Client: The target is a carrier domain-containing protein from Pseudomonas: MTPHFIRQLVIHTICNVTGAPPEEVTAVDRVELNTRDWEQVFSRLEATLDIQTGMLTSAERSFSIDALTCVLHTKQTDDMIT

The starting antibody Fv is: VH: QVQLVQSGAEVKKPGSSVKVSCKASGGTSGYRYVSWVRQAPGQGLEYLGEVRYNRNTPNYNKKFKGRVTITADKSTSTAYMELSSLRSEDTAVYYCARGSNSISIGASPFEYWGQGTMVTVSS VL: DVVMTQSPLSLPVTLGQPASISCRSSQSLSLSNGNTYLNWFQQRPGQSPRRLIYKASNRDSGVPDRFSGSGSGTDFTLKISRVEAEDVGVYYCMQDLDDPYTFGQGTKLEIK

Predicted starting complex, target first:
């Protein structure tokens, strides 16, 4: 997937898990959720992209959407090479 | 102002089930949790679990292993907690509570509380 | 489960004097994001609990400024600078970092 499509997937996954509208998600520099919500978000993203990020074991509760997009795109590209 | 209004007191026999309702009014409910906490007479507070109003995605305290079911009805802004296989130890006041889950502020639990619902389990 | 331990469990205080309630967690409640996932609640006699403090030190709207929370890691304190008659009740700490959320045993504040 292109970085643009991955970014849209991240935004829509956050919206689907939290019920927040896309406008609220895109208006912030960093998204902060509770640990359970991030576990659901990362589980869905990893399943959809067919990757493993290691973020499911992280205690981190605040992420930049752009930074997440970059990490997920890199992980997907690396997995395709191997 | 957010208000949480719970259903009335219940008297139940051991082995039966109880379903308590919690209706929210006066606030945004799109991305907020409704949590359930109980308090046995003269005792402290115990977390049962939670659900989002609009996603109906529950999370349960594993202590209640399959006995608790928490649901939400987005159209009525009402959450429900059902506890099955009731025992005398389940006699308690059951509270619903609502947290903030703003994307920019992060989750902040139990900001507002319902009035409580007394559930008495007696033979 | 994260164990939350309060002390004292009973706290008689003279009106107008300060009060201090301790809470200790069995694991750190602080993350590298700078947040600490510790909350304080007040339950007046016959009432529902009310949140006073979230994220260790943030006072909720409408909570008097005589209430303050502090601490990080595993050690936390709720302070009341000058106890008033309306402050009688039970105070609970609670962690919302790890599943399931857990409460301390409660501290009963009474006027001498």
């Amino acid at each position: 997937m292109t970085p643009h499509f991955i970014r849209q997937l991240v935004i829509h996954t956050i919206c689907n898990v939290t019920g927040a509208p896309p406008e609220e998600v895109t208006a912030v520099d960093r998204v902060e959720l509770n640990t359970r919500d991030w576990e659901q978000v990362f589980s869905r993203l990893e399943a959809t992209l067919d990757i493993q990020t290691g973020m499911l074991t992280s205690a981190e509760r605040s992420f930049s959407i752009d930074a997440l997009t970059c990490v997920l795109h890199t992980k997907q590209t690396d997995d395709m090479i191997t | 102002q957010v208000q949480l209004v719970q259903s009335g007191a219940e008297v139940k026999k051991p082995g039966s089930s109880v379903k308590v309702s919690c209706k929210a009014s006066g606030g945004t409910s799109g991305y907020r949790y409704v949590s359930w906490v109980r308090q046995a007479p003269g005792q402290g507070l115990e977390y049962l679990g939670e659900v989002r109003y609009n996603r109906n995605t529950p999370n349960y305290n594993k202590k209640f292993k399959g006995r608790v079911t928490i649901t939400a009805d987005k159209s009525t802004s009402t959450a429900y907690m059902e506890l099955s296989s009731l025992r005398s130890e389940d006699t308690a006041v059951y509270y619903c509570a609502r947290g903030s889950n703003s994307i920019s502020i992060g989750a902040s639990p139990f900001e507002y509380w319902g009035q409580g619902t007394m559930v008495t389990v007696s033979s | 489960d994260v164990v939350m331990t309060q002390s004292p469990l009973s706290l008689p205080v003279t009106l107008g004097q300060p009060a201090s309630i301790s809470c200790r967690s069995s694991q750190s409640l602080s993350l590298s994001n700078g947040n600490t996932y510790l909350n304080w609640f007040q339950q007046r006699p016959g009432q529902s609990p009310r949140r006073l403090i979230y994220k260790a030190s943030n006072r909720d709207s409408g909570v008097p400024d005589r209430f303050s929370g502090s601490g990080s890691g595993t050690d936390f304190t709720l302070k009341i600078s000058r106890v008033e008659a309306e402050d009688v009740g039970v105070y609970y700490c609670m962690q919302d970092l790890d599943d399931p959320y857990t409460f301390g045993q409660g501290t009963k504040l009474e006027i001498k």

Consultant: All structures here are model-generated, and their binding effects are predicted rather than measured.

Client: Numbering each chain sequentially, the first candidate has asparagine in place of heavy-chain Thr57, valine in place of heavy-chain Ile103 and glutamine in place of light-chain Asp98. Of these, only Ile103 holds the target, touching Ala20, Glu24, Val25 and Val31 and pairing backbones with Glu32. What's the verdict?

Consultant: Favorable: predicted binding is stronger, so this becomes the parent sequence. Val103 retains target Glu24, Val25 and the backbone bond, while the other two make no steady contact. The contacts don't explain the gain.

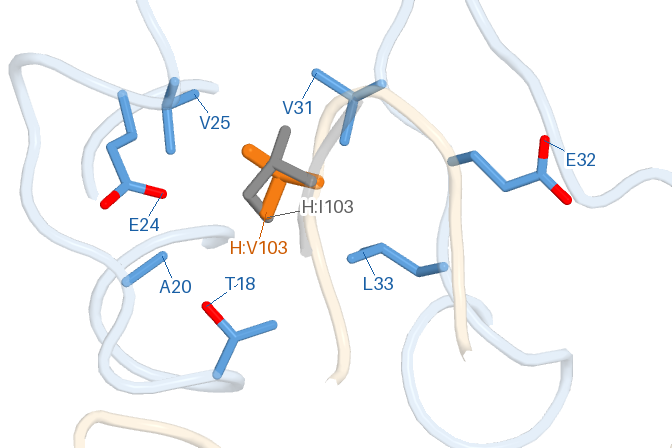
Valine (orange) in place of heavy-chain Ile103 (gray), with target residues including Glu24, Val25 and Glu32 (blue). Dashes in these pictures mark polar contacts in a single prediction; only those that persist from model to model count as bonds in the text.

Client: True or false: tyrosine in place of heavy-chain Pro58, which has no steady target contact, strengthens binding.

Consultant: False; predicted binding weakens. Tyrosine finds no partner either, and heavy-chain Asn54 loses its hydrogen bond to target Gly19. Proline's rigidity may support CDR-H2.

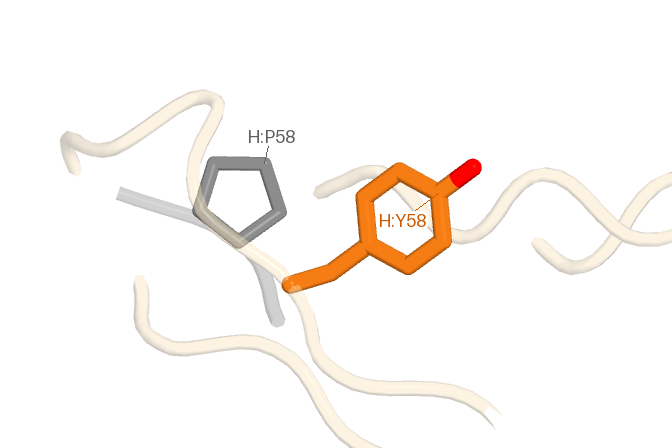
Tyrosine in place of heavy-chain Pro58, with no target residue nearby.

Client: My colleague expects poorer binding with valine in place of heavy-chain Ile105, which grazes target Glu32. Is that so?

Consultant: No, predicted binding is comparable, and the parent sequence stays. Valine grazes the same residue, so the missing methyl group probably contributes little.

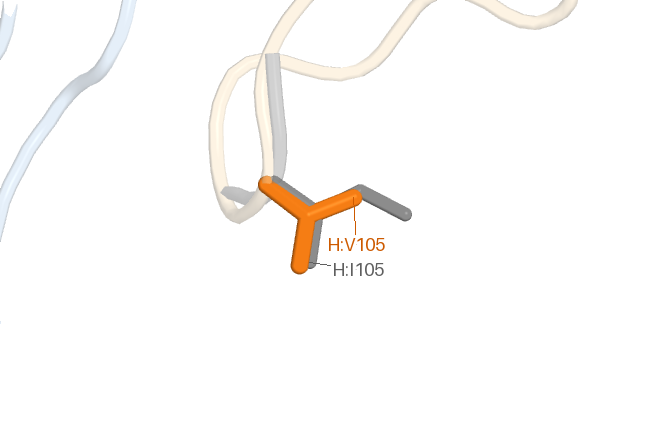
Valine in place of heavy-chain Ile105, with no target residue close enough to draw.

Client: Imagine isoleucine in place of heavy-chain Glu50, arginine in place of heavy-chain Asn59 and glutamate in place of light-chain Leu97. Glu50 and Asn59 contact target Arg36, Glu50 through a salt bridge; Leu97 brushes target Thr35 and Arg61. How would affinity compare?

Consultant: Predicted affinity is far lower. No reliable binding arrangement emerges, but removing a negative charge and adding a positive one beside target Arg36 plausibly repels it.

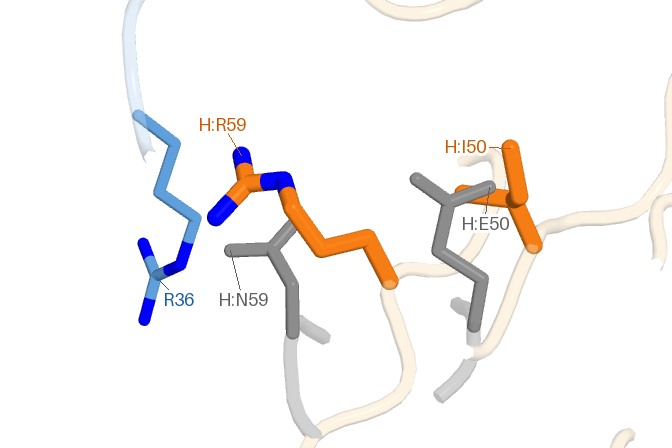
Isoleucine and arginine in place of heavy-chain Glu50 and Asn59, with target Arg36.

Client: Take tyrosines in place of heavy-chain Arg55 and Asn101, and glutamine in place of light-chain Asp96. Arg55 hydrogen-bonds the target backbone at Cys15 and Asn16, Asn101 has no steady partner, and Asp96's backbone bonds to target Arg61. Better or worse?

Consultant: A worse binder, by prediction. Tyr55 meets target Val17 and Tyr101 bonds to target Asn34 and Asp37, but Gln96 only skims Arg61. Lost bonds along the target's Cys15–Gly19 backbone may outweigh the additions.

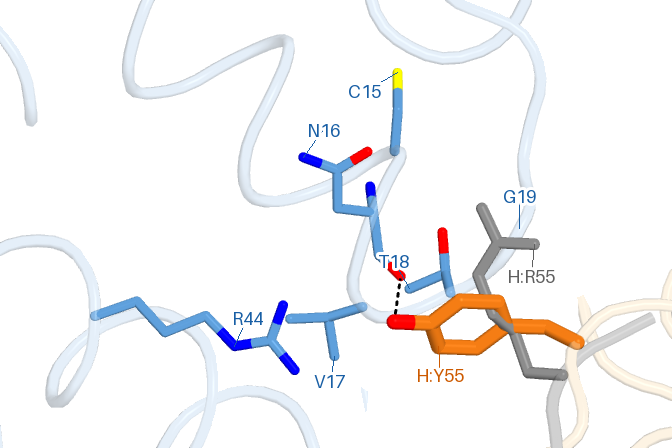
Tyrosine in place of heavy-chain Arg55, with target Cys15 through Gly19 and Arg44.

Client: Consider lysine in place of heavy-chain Tyr31, arginine in place of heavy-chain Gly106 and glutamate in place of light-chain Asp99. On the target, Tyr31 covers Gly19, Ala20, Pro21 and Glu24, Gly106 grazes Glu32, and Asp99 pairs with Arg36. Would this outcompete the parent sequence?

Consultant: No, it is predicted to lose. Glu99 keeps the salt bridge, Arg106 has no steady partner, and Lys31 shifts toward target Asn16 and Thr18. A flexible lysine probably covers the original patch less well than a flat ring.

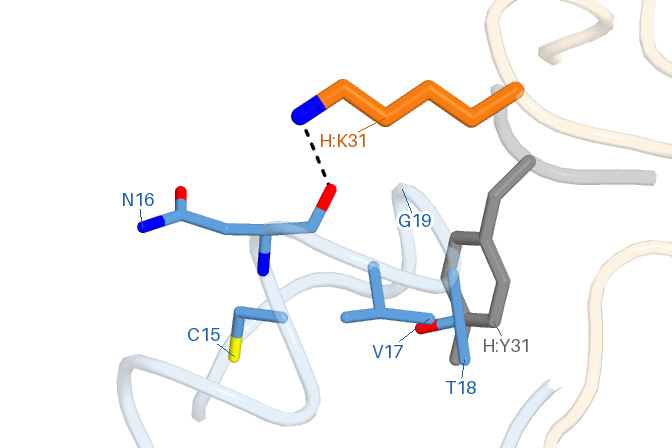
Lysine in place of heavy-chain Tyr31, old binder overlaid on the new pose, with target Cys15 through Gly19.

Client: What's the verdict on aspartate, threonine and tyrosine in place of heavy-chain Tyr33, Arg52 and Val103, respectively? On the target, Tyr33 bonds to Asn34 and Asp37, Arg52 to Thr18 and Asp37, and Val103 to Glu32's backbone.

Consultant: Unfavorable: weaker predicted binding. The binder shifts, with Tyr103 against target Ala20 and Pro21 and Thr52 just reaching Arg36. Target Asp37 loses its salt bridge and faces the negative Asp33, a likely penalty.

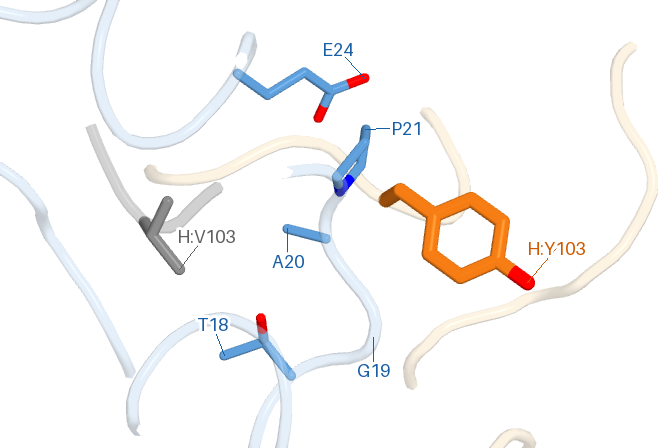
Tyrosine in place of heavy-chain Val103, old binder overlaid on the new pose, with target Ala20, Pro21 and Glu24.

Client: True or false: binding improves with threonine and tyrosine in place of heavy-chain Arg55 and Gly106, plus glutamine in place of light-chain Tyr37. On the target, Arg55 holds Cys15 and Asn16, Gly106 grazes Glu32, and Tyr37 bonds to Glu32 and rests against Arg61.

Consultant: False; modelled binding gets weaker. All three replacements make only glancing contact. Threonine and glutamine may be too short to preserve the hydrogen bonds.

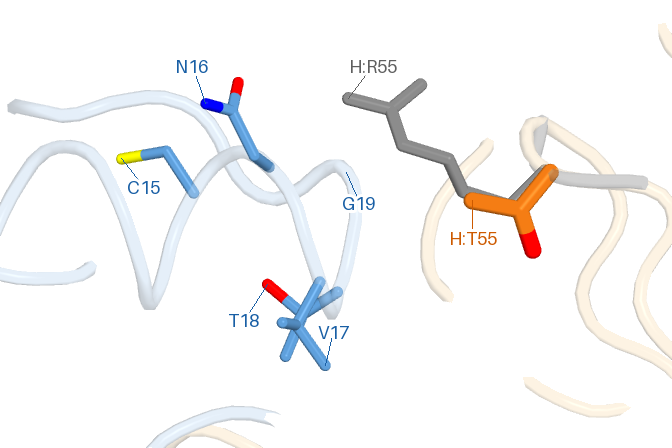
Threonine in place of heavy-chain Arg55, with target Cys15 through Gly19.

Client: My colleague expects poorer binding from aspartate in place of heavy-chain Arg55, with methionine and lysine in place of light-chain Tyr37 and Asp96. The originals bond to target Cys15 and Asn16, Glu32, and Arg61, respectively. Do you agree?

Consultant: Yes, predicted binding is weaker. No replacement keeps steady contact, and heavy-chain Glu50 loses its salt bridge to target Arg36. Lysine may also be unwelcome near the positive Arg61, though no edit is isolated.

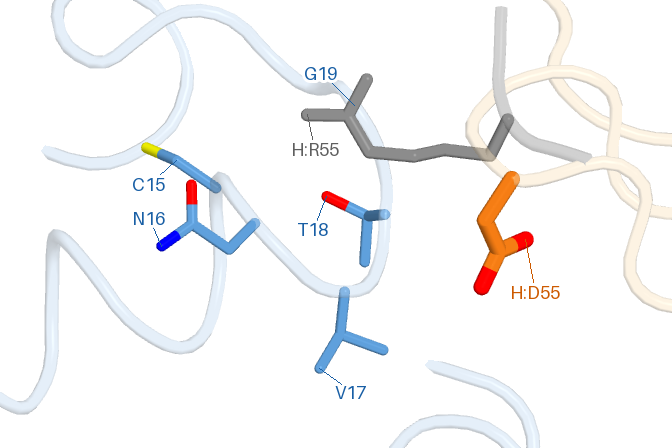
Aspartate in place of heavy-chain Arg55, with target Cys15 through Gly19.

Client: Imagine tyrosine, histidine and lysine in place of heavy-chain Glu50, Arg52 and Ser102. Glu50 and Arg52 form salt bridges with target Arg36 and Asp37; Ser102 brushes target Glu32. How would affinity compare?

Consultant: Computed affinity is lower than the parent sequence's. Tyr50 bonds to target Asn34 and His52 to Asp37, while Lys102 hardly engages. These hydrogen bonds probably cannot replace the charge pairs.

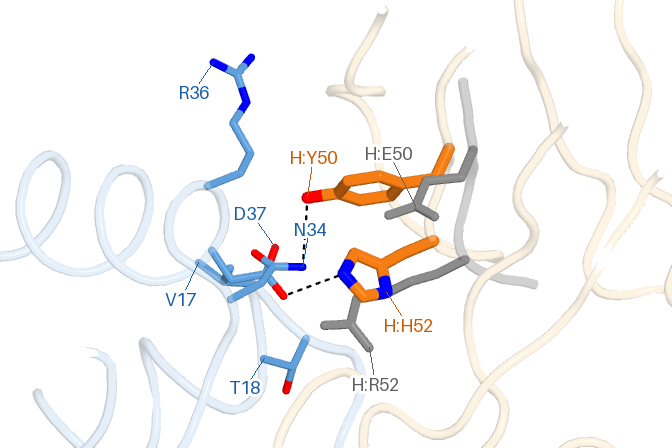
Tyrosine and histidine in place of heavy-chain Glu50 and Arg52, with target Asn34, Arg36 and Asp37.

Client: Does aspartate in place of light-chain Leu31, which leans on target Arg61, make a better or worse binder?

Consultant: A better one, by prediction, and the new parent sequence. Asp31 sits near the similarly charged target Glu60, yet light-chain Ser32 and Asn33 gain hydrogen bonds to target Glu60 and Arg30. Resettling of CDR-L1 may outweigh the repulsion and some lost heavy-chain contacts.

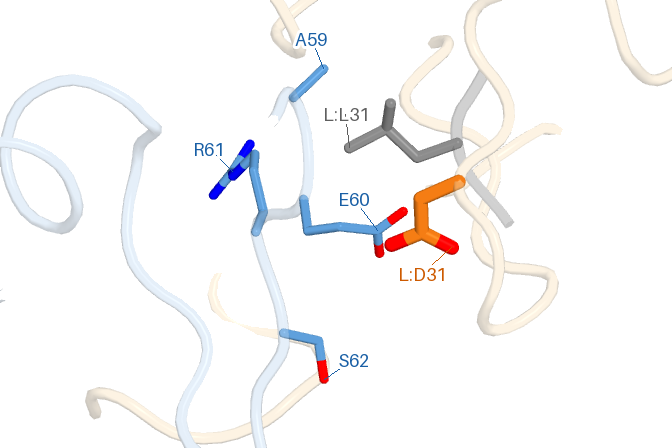
Aspartate in place of light-chain Leu31, with target Ala59 through Ser62.

Client: Take serine in place of heavy-chain Asn54, and asparagines in place of heavy-chain Arg55 and Ser104. Asn54 and Arg55 bond to the target backbone at Gly19, Cys15 and Asn16; Ser104 skims target Val28, Arg30 and Glu32. Would this outcompete the parent sequence?

Consultant: No, it is expected to lose. Asn55 bonds to target Val17 and Asn104 meets Val28, but Ser54 scarcely engages. The shorter residues at 54 and 55 probably grip that backbone less fully.

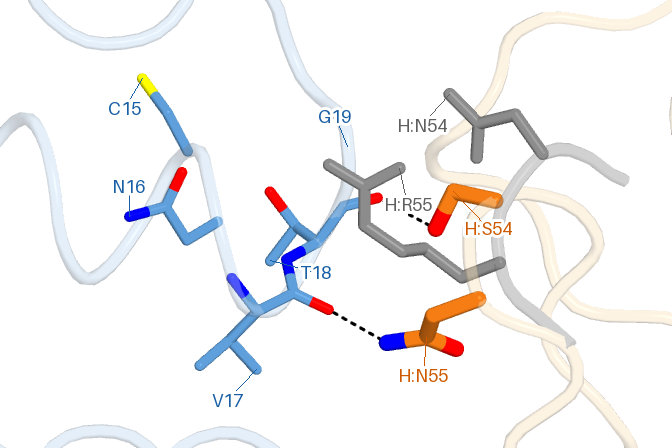
Serine and asparagine in place of heavy-chain Asn54 and Arg55, with target Cys15 through Gly19.

Client: What's the verdict on valine in place of heavy-chain Ile105, now that isoleucine rests against target Arg30?

Consultant: Indifferent: no real predicted change, so isoleucine stays. Valine only brushes target Arg30, Glu32 and Ser62, suggesting that this packing matters little.

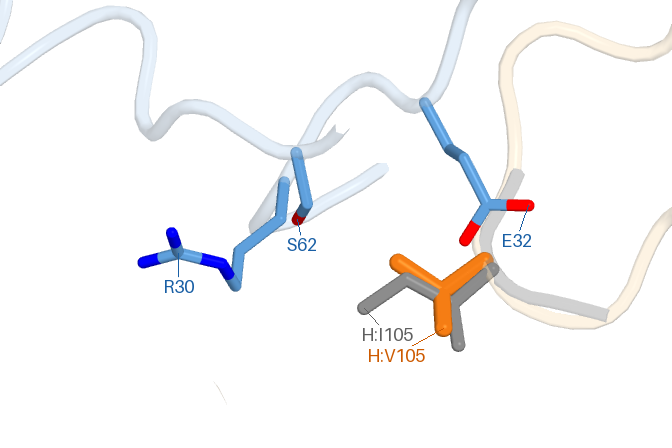
Valine in place of heavy-chain Ile105, with target Arg30, Glu32 and Ser62.

Client: True or false: binding strengthens with asparagine and aspartate in place of heavy-chain Ser104 and Gly106, plus serine in place of light-chain Asn33. Ser104 and Gly106 only graze the target around Glu32; Asn33 bonds to target Arg30, Glu60 and Ser62.

Consultant: True, predicted binding improves, and this becomes the parent sequence. Asn104 and Ser33 touch lightly, while Asp106 bonds to the target backbone at Glu32 and Asn34, despite nearby Asp37. Heavy-chain Ile105 now lies against target Val25 and Leu33. CDR-H3 may fit more snugly, but no single edit can take the credit.

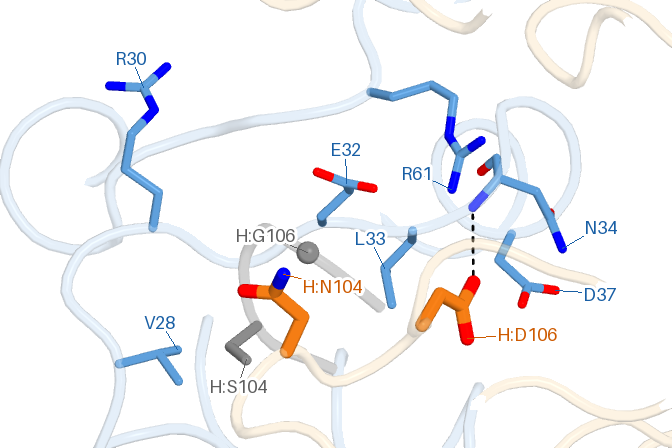
Asparagine and aspartate in place of heavy-chain Ser104 and Gly106, old binder overlaid on the new pose, with target Val28, Glu32, Leu33 and Asn34.

Client: My colleague expects poorer binding from tyrosine in place of heavy-chain Pro58 on this parent sequence, where proline still lacks steady contact. Is that so?

Consultant: Yes, predicted binding is far weaker. Tyrosine just reaches target Arg36, while heavy-chain Tyr33 loses its bonds to target Asn34 and Asp37. Again, proline seems to position other residues.

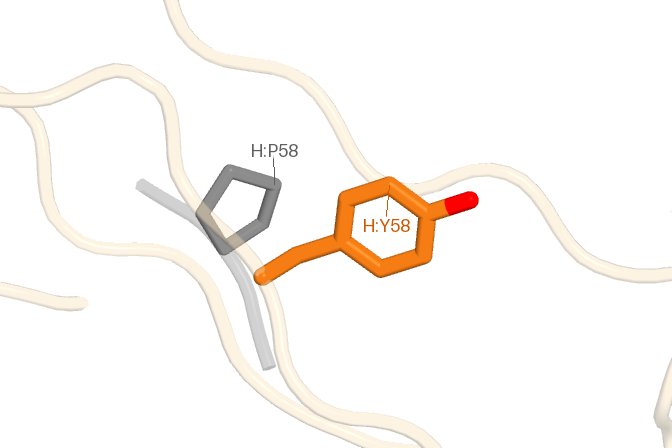
Tyrosine in place of heavy-chain Pro58, with no target residue close enough to draw.

Client: Which candidate is best overall?

Consultant: The one carrying heavy-chain Asn57, Val103, Asn104 and Asp106 with light-chain Asp31, Ser33 and Gln98. It is predicted to bind far better than the start, with moderate confidence in its interface: VH: QVQLVQSGAEVKKPGSSVKVSCKASGGTSGYRYVSWVRQAPGQGLEYLGEVRYNRNNPNYNKKFKGRVTITADKSTSTAYMELSSLRSEDTAVYYCARGSNSVNIDASPFEYWGQGTMVTVSS VL: DVVMTQSPLSLPVTLGQPASISCRSSQSLSDSSGNTYLNWFQQRPGQSPRRLIYKASNRDSGVPDRFSGSGSGTDFTLKISRVEAEDVGVYYCMQDLQDPYTFGQGTKLEIK

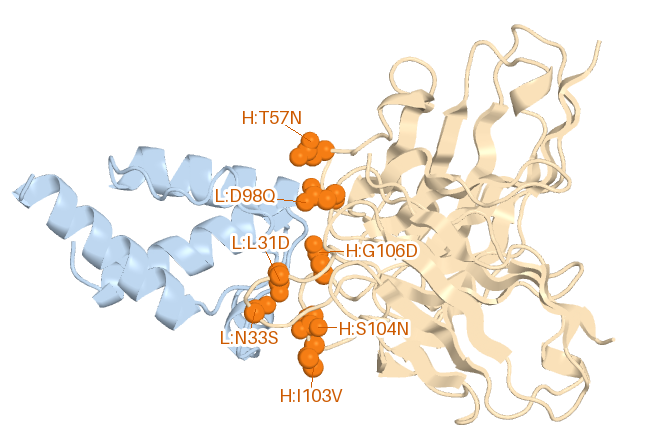
The final complex, with the target pale blue, the binder pale orange and changed side chains as orange spheres.

Client: What does this target want from a binder?

Consultant: The predictions favor matched charges: acidic heavy-chain Glu50 and light-chain Asp99 for target Arg36, basic heavy-chain Arg52 for target Asp37, and light-chain Lys55 and Asp96 for target Glu32 and Arg61. They favor tyrosines at heavy-chain 31 and 33 and light-chain 37, and hydrogen-bond donors, heavy-chain Asn54 and Arg55, along the target's Cys15–Gly19 backbone. Much of this rests on grouped edits.

The room for predicted gains seems to lie in CDR-L1, with aspartate at light-chain 31, and CDR-H3, with aliphatic side chains at heavy-chain 103 and 105 and backbone bonding at 106. Avoid breaking the salt bridges, shortening the donors or replacing heavy-chain Pro58 with a bulky ring.